# Interface mutations in an antibody Fv against a gammaproteobacterial metal-binding protein

A lysine immediately following a pair of loop cysteines marked the site on the target, a metal-binding protein from Gammaproteobacteria. All structures and binding outcomes described here were computed, not measured.

Target sequence: MKLLTQKITTAQLKIESPKITLQCNCCKRVEHGTIPVNAFIDAASYMGWRHVTTSHIEIEAACPSCVRELQQFYQSKQASA

Starting Fv: VH: QVQLQESGPGLVKPSETLSLTCTVSGFSVSLALWHWVRQAPGKGLEWLGVIYRDGNTNYNTPFTSRLTISVDTSKNQFSLKLSSVTAADTAVYYCAREINNAFDHWGQGTLVTVSS VL: EIVLTQSPDFQSVTPKEKVTITCRASQSVENYLHWYQQKPDQSPKLLIKHASTLQSGIPSRFSGSGSGTDFTLTINSLEAEDAATYYCQQSYSNLSTFGQGTKLEIK

Here is the predicted structure of the unmutated complex.
């Protein structure tokens, strides 16, 4: 079972210039920021925000703690097989 | 494959507490938001409330004094308690998973009848 | 509370026809509007998320459009198994709401 994590892009952001909002699609945690958009994306990616894909689900944006739990869940399920 | 299954008594007496459990398999209850939705016979869908990963809840306004949603991570379950029931609470009760802002998996539903 | 009003409440349709169902929100929900199908004695099933994104496994004859307050679900070339009740649902607010439902029957 593979879990793919990718850097988030502008597609996952709500932009009401100068405000930027990023929401976790697992737990609804919200990060707020301002333009420039590329700086916000780089900071969120550094914190551990990711776009997550498996064979069964796509999560547009996951916060760092949800990414860690997803990784642990899929590693545990793979290891027990 | 993710599965949700409601369980609990199908008959509840007026003034008592309706108690239901949703058992989740194939996915961790800690990785999503979990909702209860009900449907009275012949009526539309009514959202009851949600529990978040951090244990916080939001309840539909008419139910704030009577509804409790809780989660048991050790059993991978979440639950509904609705106190002081009346005949108006007779409905099919659904549990549902929220991922990406939508309810992508639903339980099969369980009919609860409130009757003397 | 954000009220979702569907039109029509009921529609009797002939197979192969195009069917359009509308959902109007009492205030903007942006694109946080989702469509569900419920067949008799079954659980609701997610069809469309975020106004226009088709859920995996849903036939391509279903499509959605709109943003803000006015949304449309379209079924191109209706099939017999599409007889069901259709609901819109908004997730913009912490207080989620459903439309009253649109029942489709086959002539």

Numbering is sequential along each chain. Antibody residues are labelled heavy or light; all others belong to the target. The starting Fv was the first lead.

## Heavy Ile99Leu and light Glu30Asp

Heavy Ile99 rested against Cys26 and Ile57, while light Glu30 paired with Lys14 near the like-charged Glu16. Predicted binding was essentially unchanged, and the current lead was kept. The leucine lost Ile57, whereas the shorter aspartate held its salt bridge and avoided Glu16, so the effects may have cancelled.

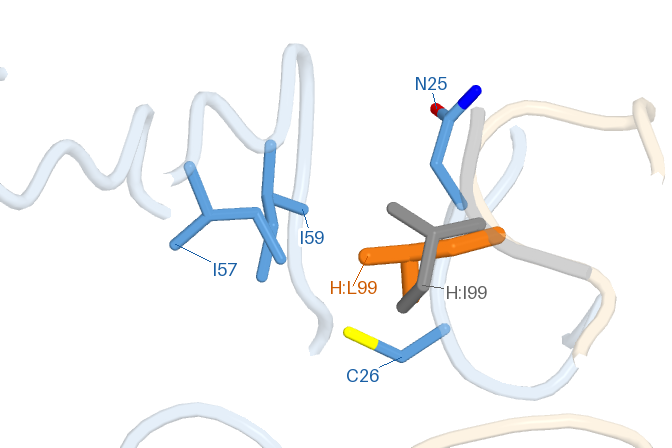
Heavy Ile99Leu (old side chain gray, new orange) with target residues including Cys26 and Ile57 (blue). Here and below, any dashes link polar atoms that lie close in one sampled model; the text goes by what most predictions agree on, which may be fewer bonds.

## Heavy Arg97Val and Glu98Tyr

Heavy Arg97 grazed Ile57, and heavy Glu98 formed a salt bridge with Lys28. The mutant was inferior by the score. It could not be placed reliably, possibly because tyrosine lacks the charge that complemented the lysine.

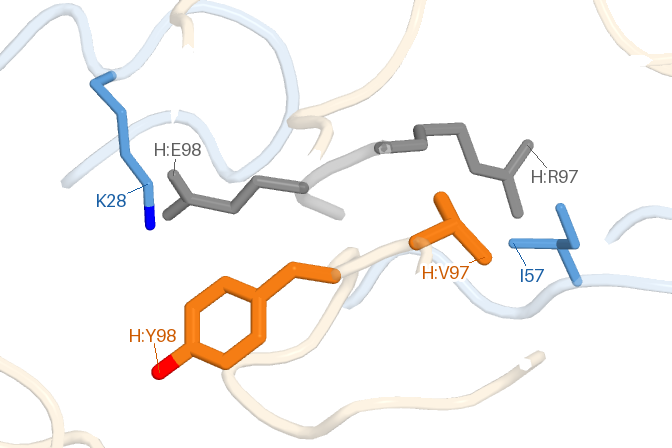
Heavy Arg97Val and Glu98Tyr with target Lys28 and Ile57.

## Heavy Arg53Lys and Glu98Phe

Heavy Arg53 touched Cys27 and Cys66, hydrogen-bonded to Ser65 and paired with Glu69; heavy Glu98 paired with Lys28. Predicted binding was weaker. The new contacts were uncertain, but loss of the Lys28 salt bridge was again a plausible cause.

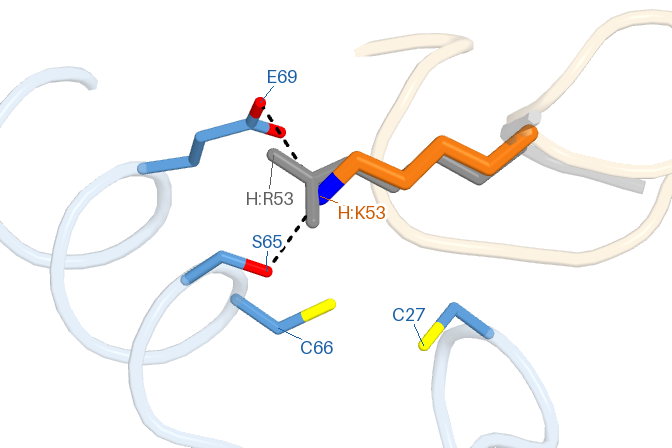
Heavy Arg53Lys with target Cys27, Ser65, Cys66 and Glu69.

## Heavy Asn101Thr and Asp104Phe

Heavy Asn101 hydrogen-bonded to Lys28, and heavy Asp104 lay at the edge of Ile57. Replacing both was computed to be strongly unfavorable. No dependable complex emerged; the shorter threonine may have missed the lysine without adding useful packing.

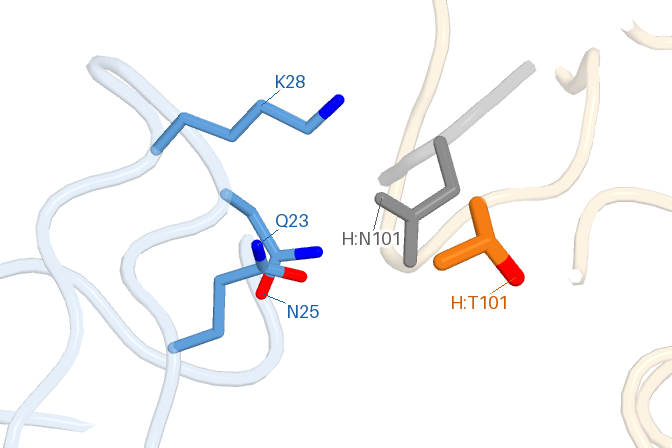
Heavy Asn101Thr with target Gln23, Asn25 and Lys28.

## Heavy Arg53Phe and Ile99Met

Heavy Arg53 spanned Cys27, Ser65, Cys66 and Glu69, while heavy Ile99 met Cys26 and Ile57. This pair scored as inferior to the current lead. Its geometry was unresolved, although a rigid ring and a flexible methionine might each have fitted poorly.

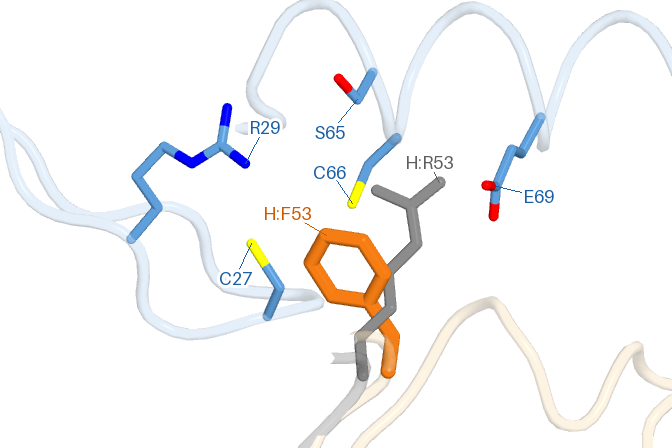
Heavy Arg53Phe with target Cys27, Cys66 and Glu69.

## Heavy Leu31Ile and Arg53Ser

Heavy Leu31 lay on the helix residues Glu69, Leu70 and Phe73, and heavy Arg53 reached from Cys27 to Glu69. Predicted binding was stronger, and the mutant became the current lead.

The isoleucine exchanged Phe73 for Cys26, and the serine only brushed Cys27. Heavy Ile99 gained Ile59, heavy Ser30 lost its hydrogen bond to Glu69, and light Glu30 no longer sat near Glu16. Nonpolar packing may have outweighed the lost polar bonds, which often contribute little when exposed to water, but neither mutation was tested alone.

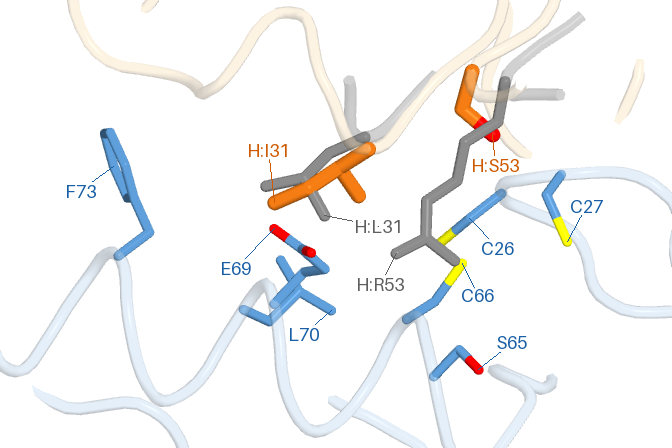
Heavy Leu31Ile and Arg53Ser with target Cys26, Cys27, Glu69, Leu70 and Phe73.

## Heavy Ile31Leu and Glu98Phe

Heavy Ile31 contacted Cys26, Glu69 and Leu70, and heavy Glu98 still paired with Lys28. The mutant was far inferior by the score. With no trustworthy pose, altered packing at Cys26 and the missing charge both remained suspects.

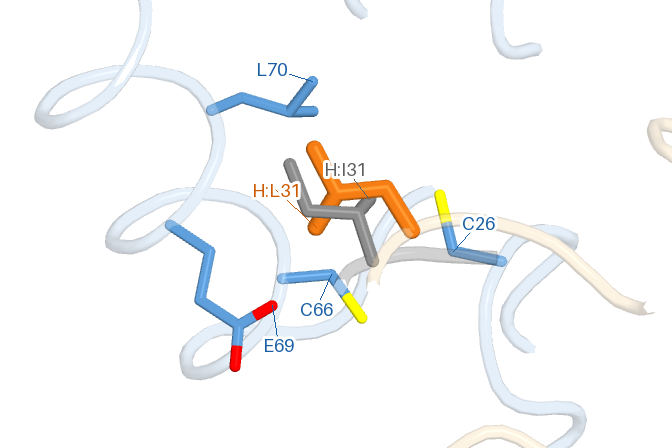
Heavy Ile31Leu with target Cys26, Glu69 and Leu70.

## Heavy Gly26Trp and Ile31Phe

Heavy Gly26 scarcely reached Phe73, while heavy Ile31 sat between Cys26 and the helix. Predicted binding became much weaker. The arrangement was uncertain; the rings may have crowded the helix, or losing glycine may have strained the antibody loop.

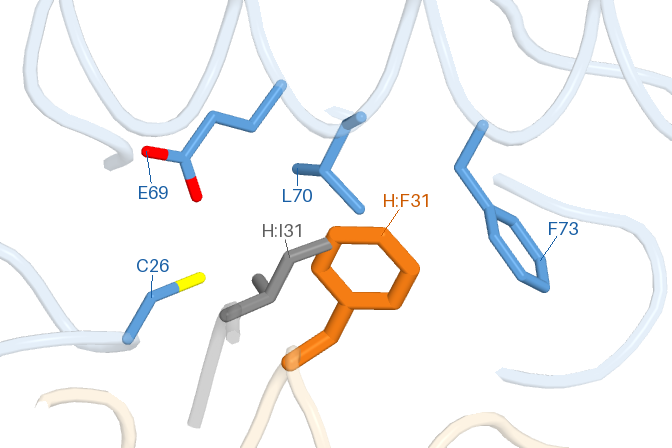
Heavy Ile31Phe with target Cys26, Leu70 and Phe73.

## Heavy Ile31Leu and Asn101His

These mutations replaced the isoleucine touching Cys26, Glu69 and Leu70 and the asparagine bonded to Lys28. They were computed to be highly unfavorable, and no reliable contacts were available to explain why.

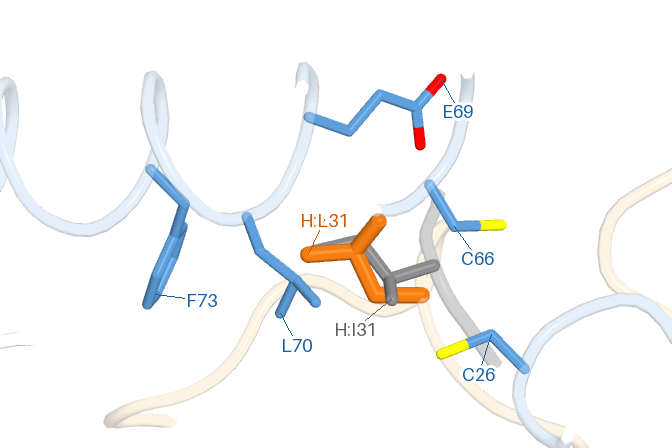
Heavy Ile31Leu with target Cys26, Cys66, Glu69 and Leu70.

## Heavy Phe27Tyr and Asn100Leu

Heavy Phe27 leaned on Leu70. Heavy Asn100 packed against Asn25 and hydrogen-bonded to the backbones of Asn25, Glu58 and Glu60. Predicted binding was far weaker, and the pose was poorly defined. A leucine side chain cannot form hydrogen bonds, which probably undermined this polar network, though the tyrosine may also have contributed.

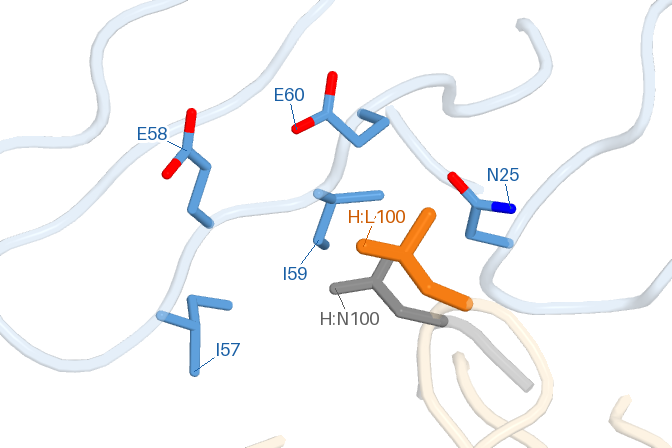
Heavy Asn100Leu with target Asn25, Glu58 and Glu60.

## Heavy Ser28Thr and Ile31Val

Heavy Ser28 touched Phe73, and heavy Ile31 touched Cys26, Glu69 and Leu70. Superior by the score, this mutant became the current lead. Both new residues kept those partners, and heavy Ala32 gained a backbone-to-backbone hydrogen bond with Cys26. Valine, β-branched like isoleucine but smaller, may have let the loop settle closer, while threonine offered Phe73 an extra methyl group.

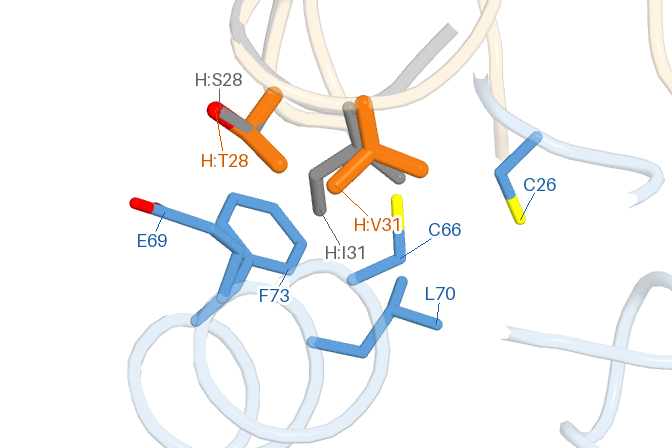
Heavy Ser28Thr and Ile31Val with target Cys26, Leu70 and Phe73.

## Heavy Thr28Met and Ile99Trp

Heavy Thr28 met Phe73, and heavy Ile99 nestled against Ile57 and Ile59. Enlarging both was computed to be very unfavorable. The complex could not be modelled with confidence, but tryptophan was plausibly too bulky for the isoleucine patch.

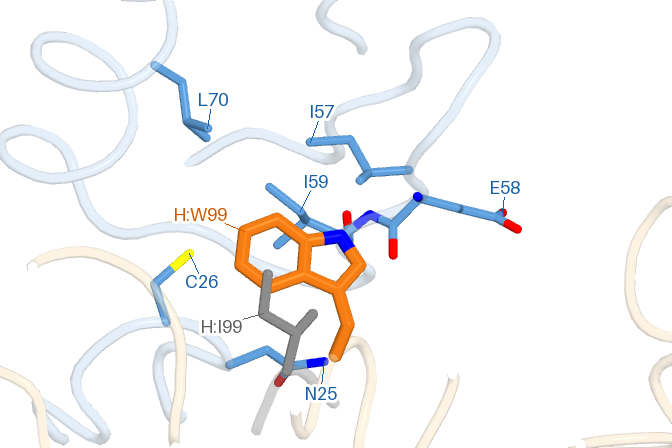
Heavy Ile99Trp with target Cys26, Ile57 and Ile59.

## Heavy Leu33His and Asn101Asp

Heavy Leu33 covered Cys27 and Lys28, and heavy Asn101 bonded to the same lysine. The score placed the mutant as markedly inferior. Its contacts were unclear; any attraction between aspartate and lysine may have been outweighed by the cost of burying more polar groups.

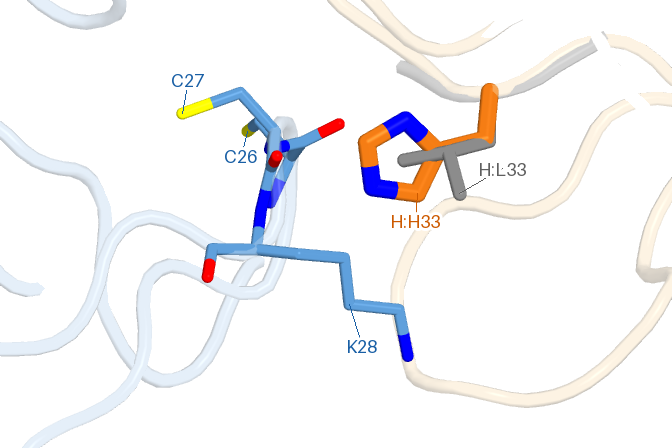
Heavy Leu33His, laid onto the earlier design's pose, with target Cys26, Cys27 and Lys28.

## Heavy Val31Leu and Asn101Arg

Heavy Val31 linked Cys26 with Glu69 and Leu70, while heavy Asn101 engaged Lys28. Much weaker binding was predicted, without a credible pose. Arginine may have repelled the lysine, and leucine may have undone the closer fit of the loop.

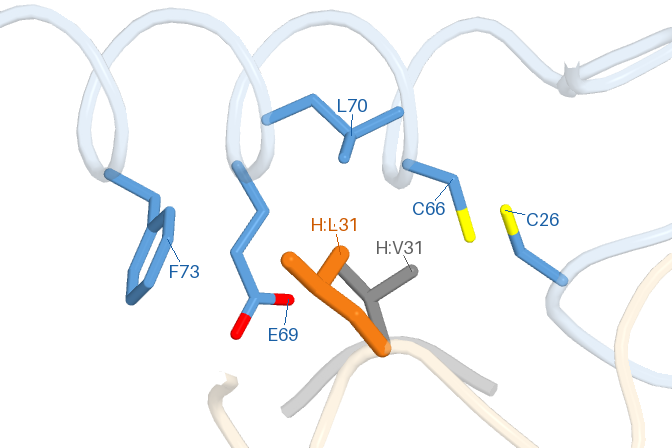
Heavy Val31Leu with target Cys26, Glu69 and Leu70.

## Heavy Tyr52Trp and Asn101Phe

Heavy Tyr52 lay against Lys28, to which heavy Asn101 hydrogen-bonded. The pair was computed to be favorable and was carried forward.

The tryptophan packed against Cys27 and hydrogen-bonded to its backbone, and the phenylalanine spread across Gln23, Asn25 and Lys28. Heavy Ser30 gained contact with Glu69, and heavy Ile99 with Cys26. Hydrogen bonds from heavy Ala32 to Cys26 and heavy Asn100 to Glu60 were lost. Broader aromatic packing probably compensated, although the two mutations' contributions could not be separated.

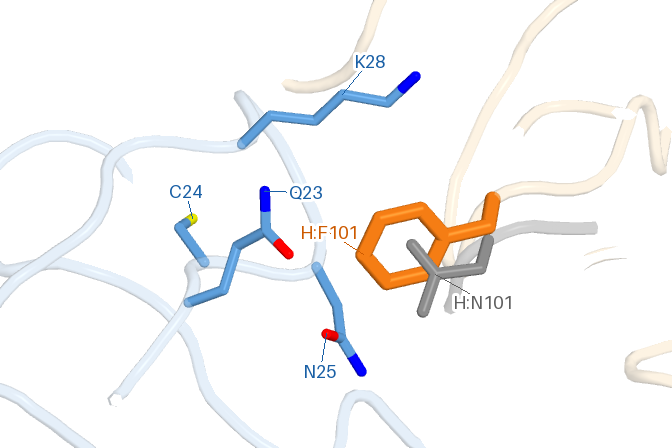
Heavy Asn101Phe with target Gln23, Asn25 and Lys28.

## The resulting Fv and the target's preferences

The best design, far superior to the start by the score and confidently modelled, carried the heavy mutations Ser28Thr, Leu31Val, Tyr52Trp, Arg53Ser and Asn101Phe.

Final Fv: VH: QVQLQESGPGLVKPSETLSLTCTVSGFTVSVALWHWVRQAPGKGLEWLGVIWSDGNTNYNTPFTSRLTISVDTSKNQFSLKLSSVTAADTAVYYCAREINFAFDHWGQGTLVTVSS VL: EIVLTQSPDFQSVTPKEKVTITCRASQSVENYLHWYQQKPDQSPKLLIKHASTLQSGIPSRFSGSGSGTDFTLTINSLEAEDAATYYCQQSYSNLSTFGQGTKLEIK

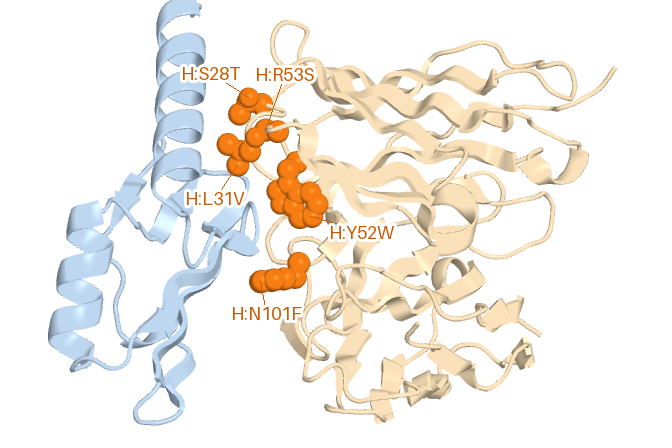
The final complex, with the target pale blue, the Fv pale orange and mutated side chains as orange spheres.

Around Cys27 and Lys28, the predictions favored an acid at heavy 98, leucine at heavy 33, aromatic rings at heavy 52 and 101, and a small residue at heavy 53. Along the helix, they favored phenylalanine at heavy 27 and compact β-branched residues at heavy 28 and 31. A branched aliphatic residue at heavy 99 for Ile57 and Ile59, a hydrogen-bonding asparagine at heavy 100, and an acid at light 30 for Lys14 completed the interface.

The predictions disfavored aromatics at heavy 31, 98 and 99, leucine at heavy 100, and threonine, histidine or charged residues at heavy 101. Because mutations always came in pairs, each single-position preference remained an inference.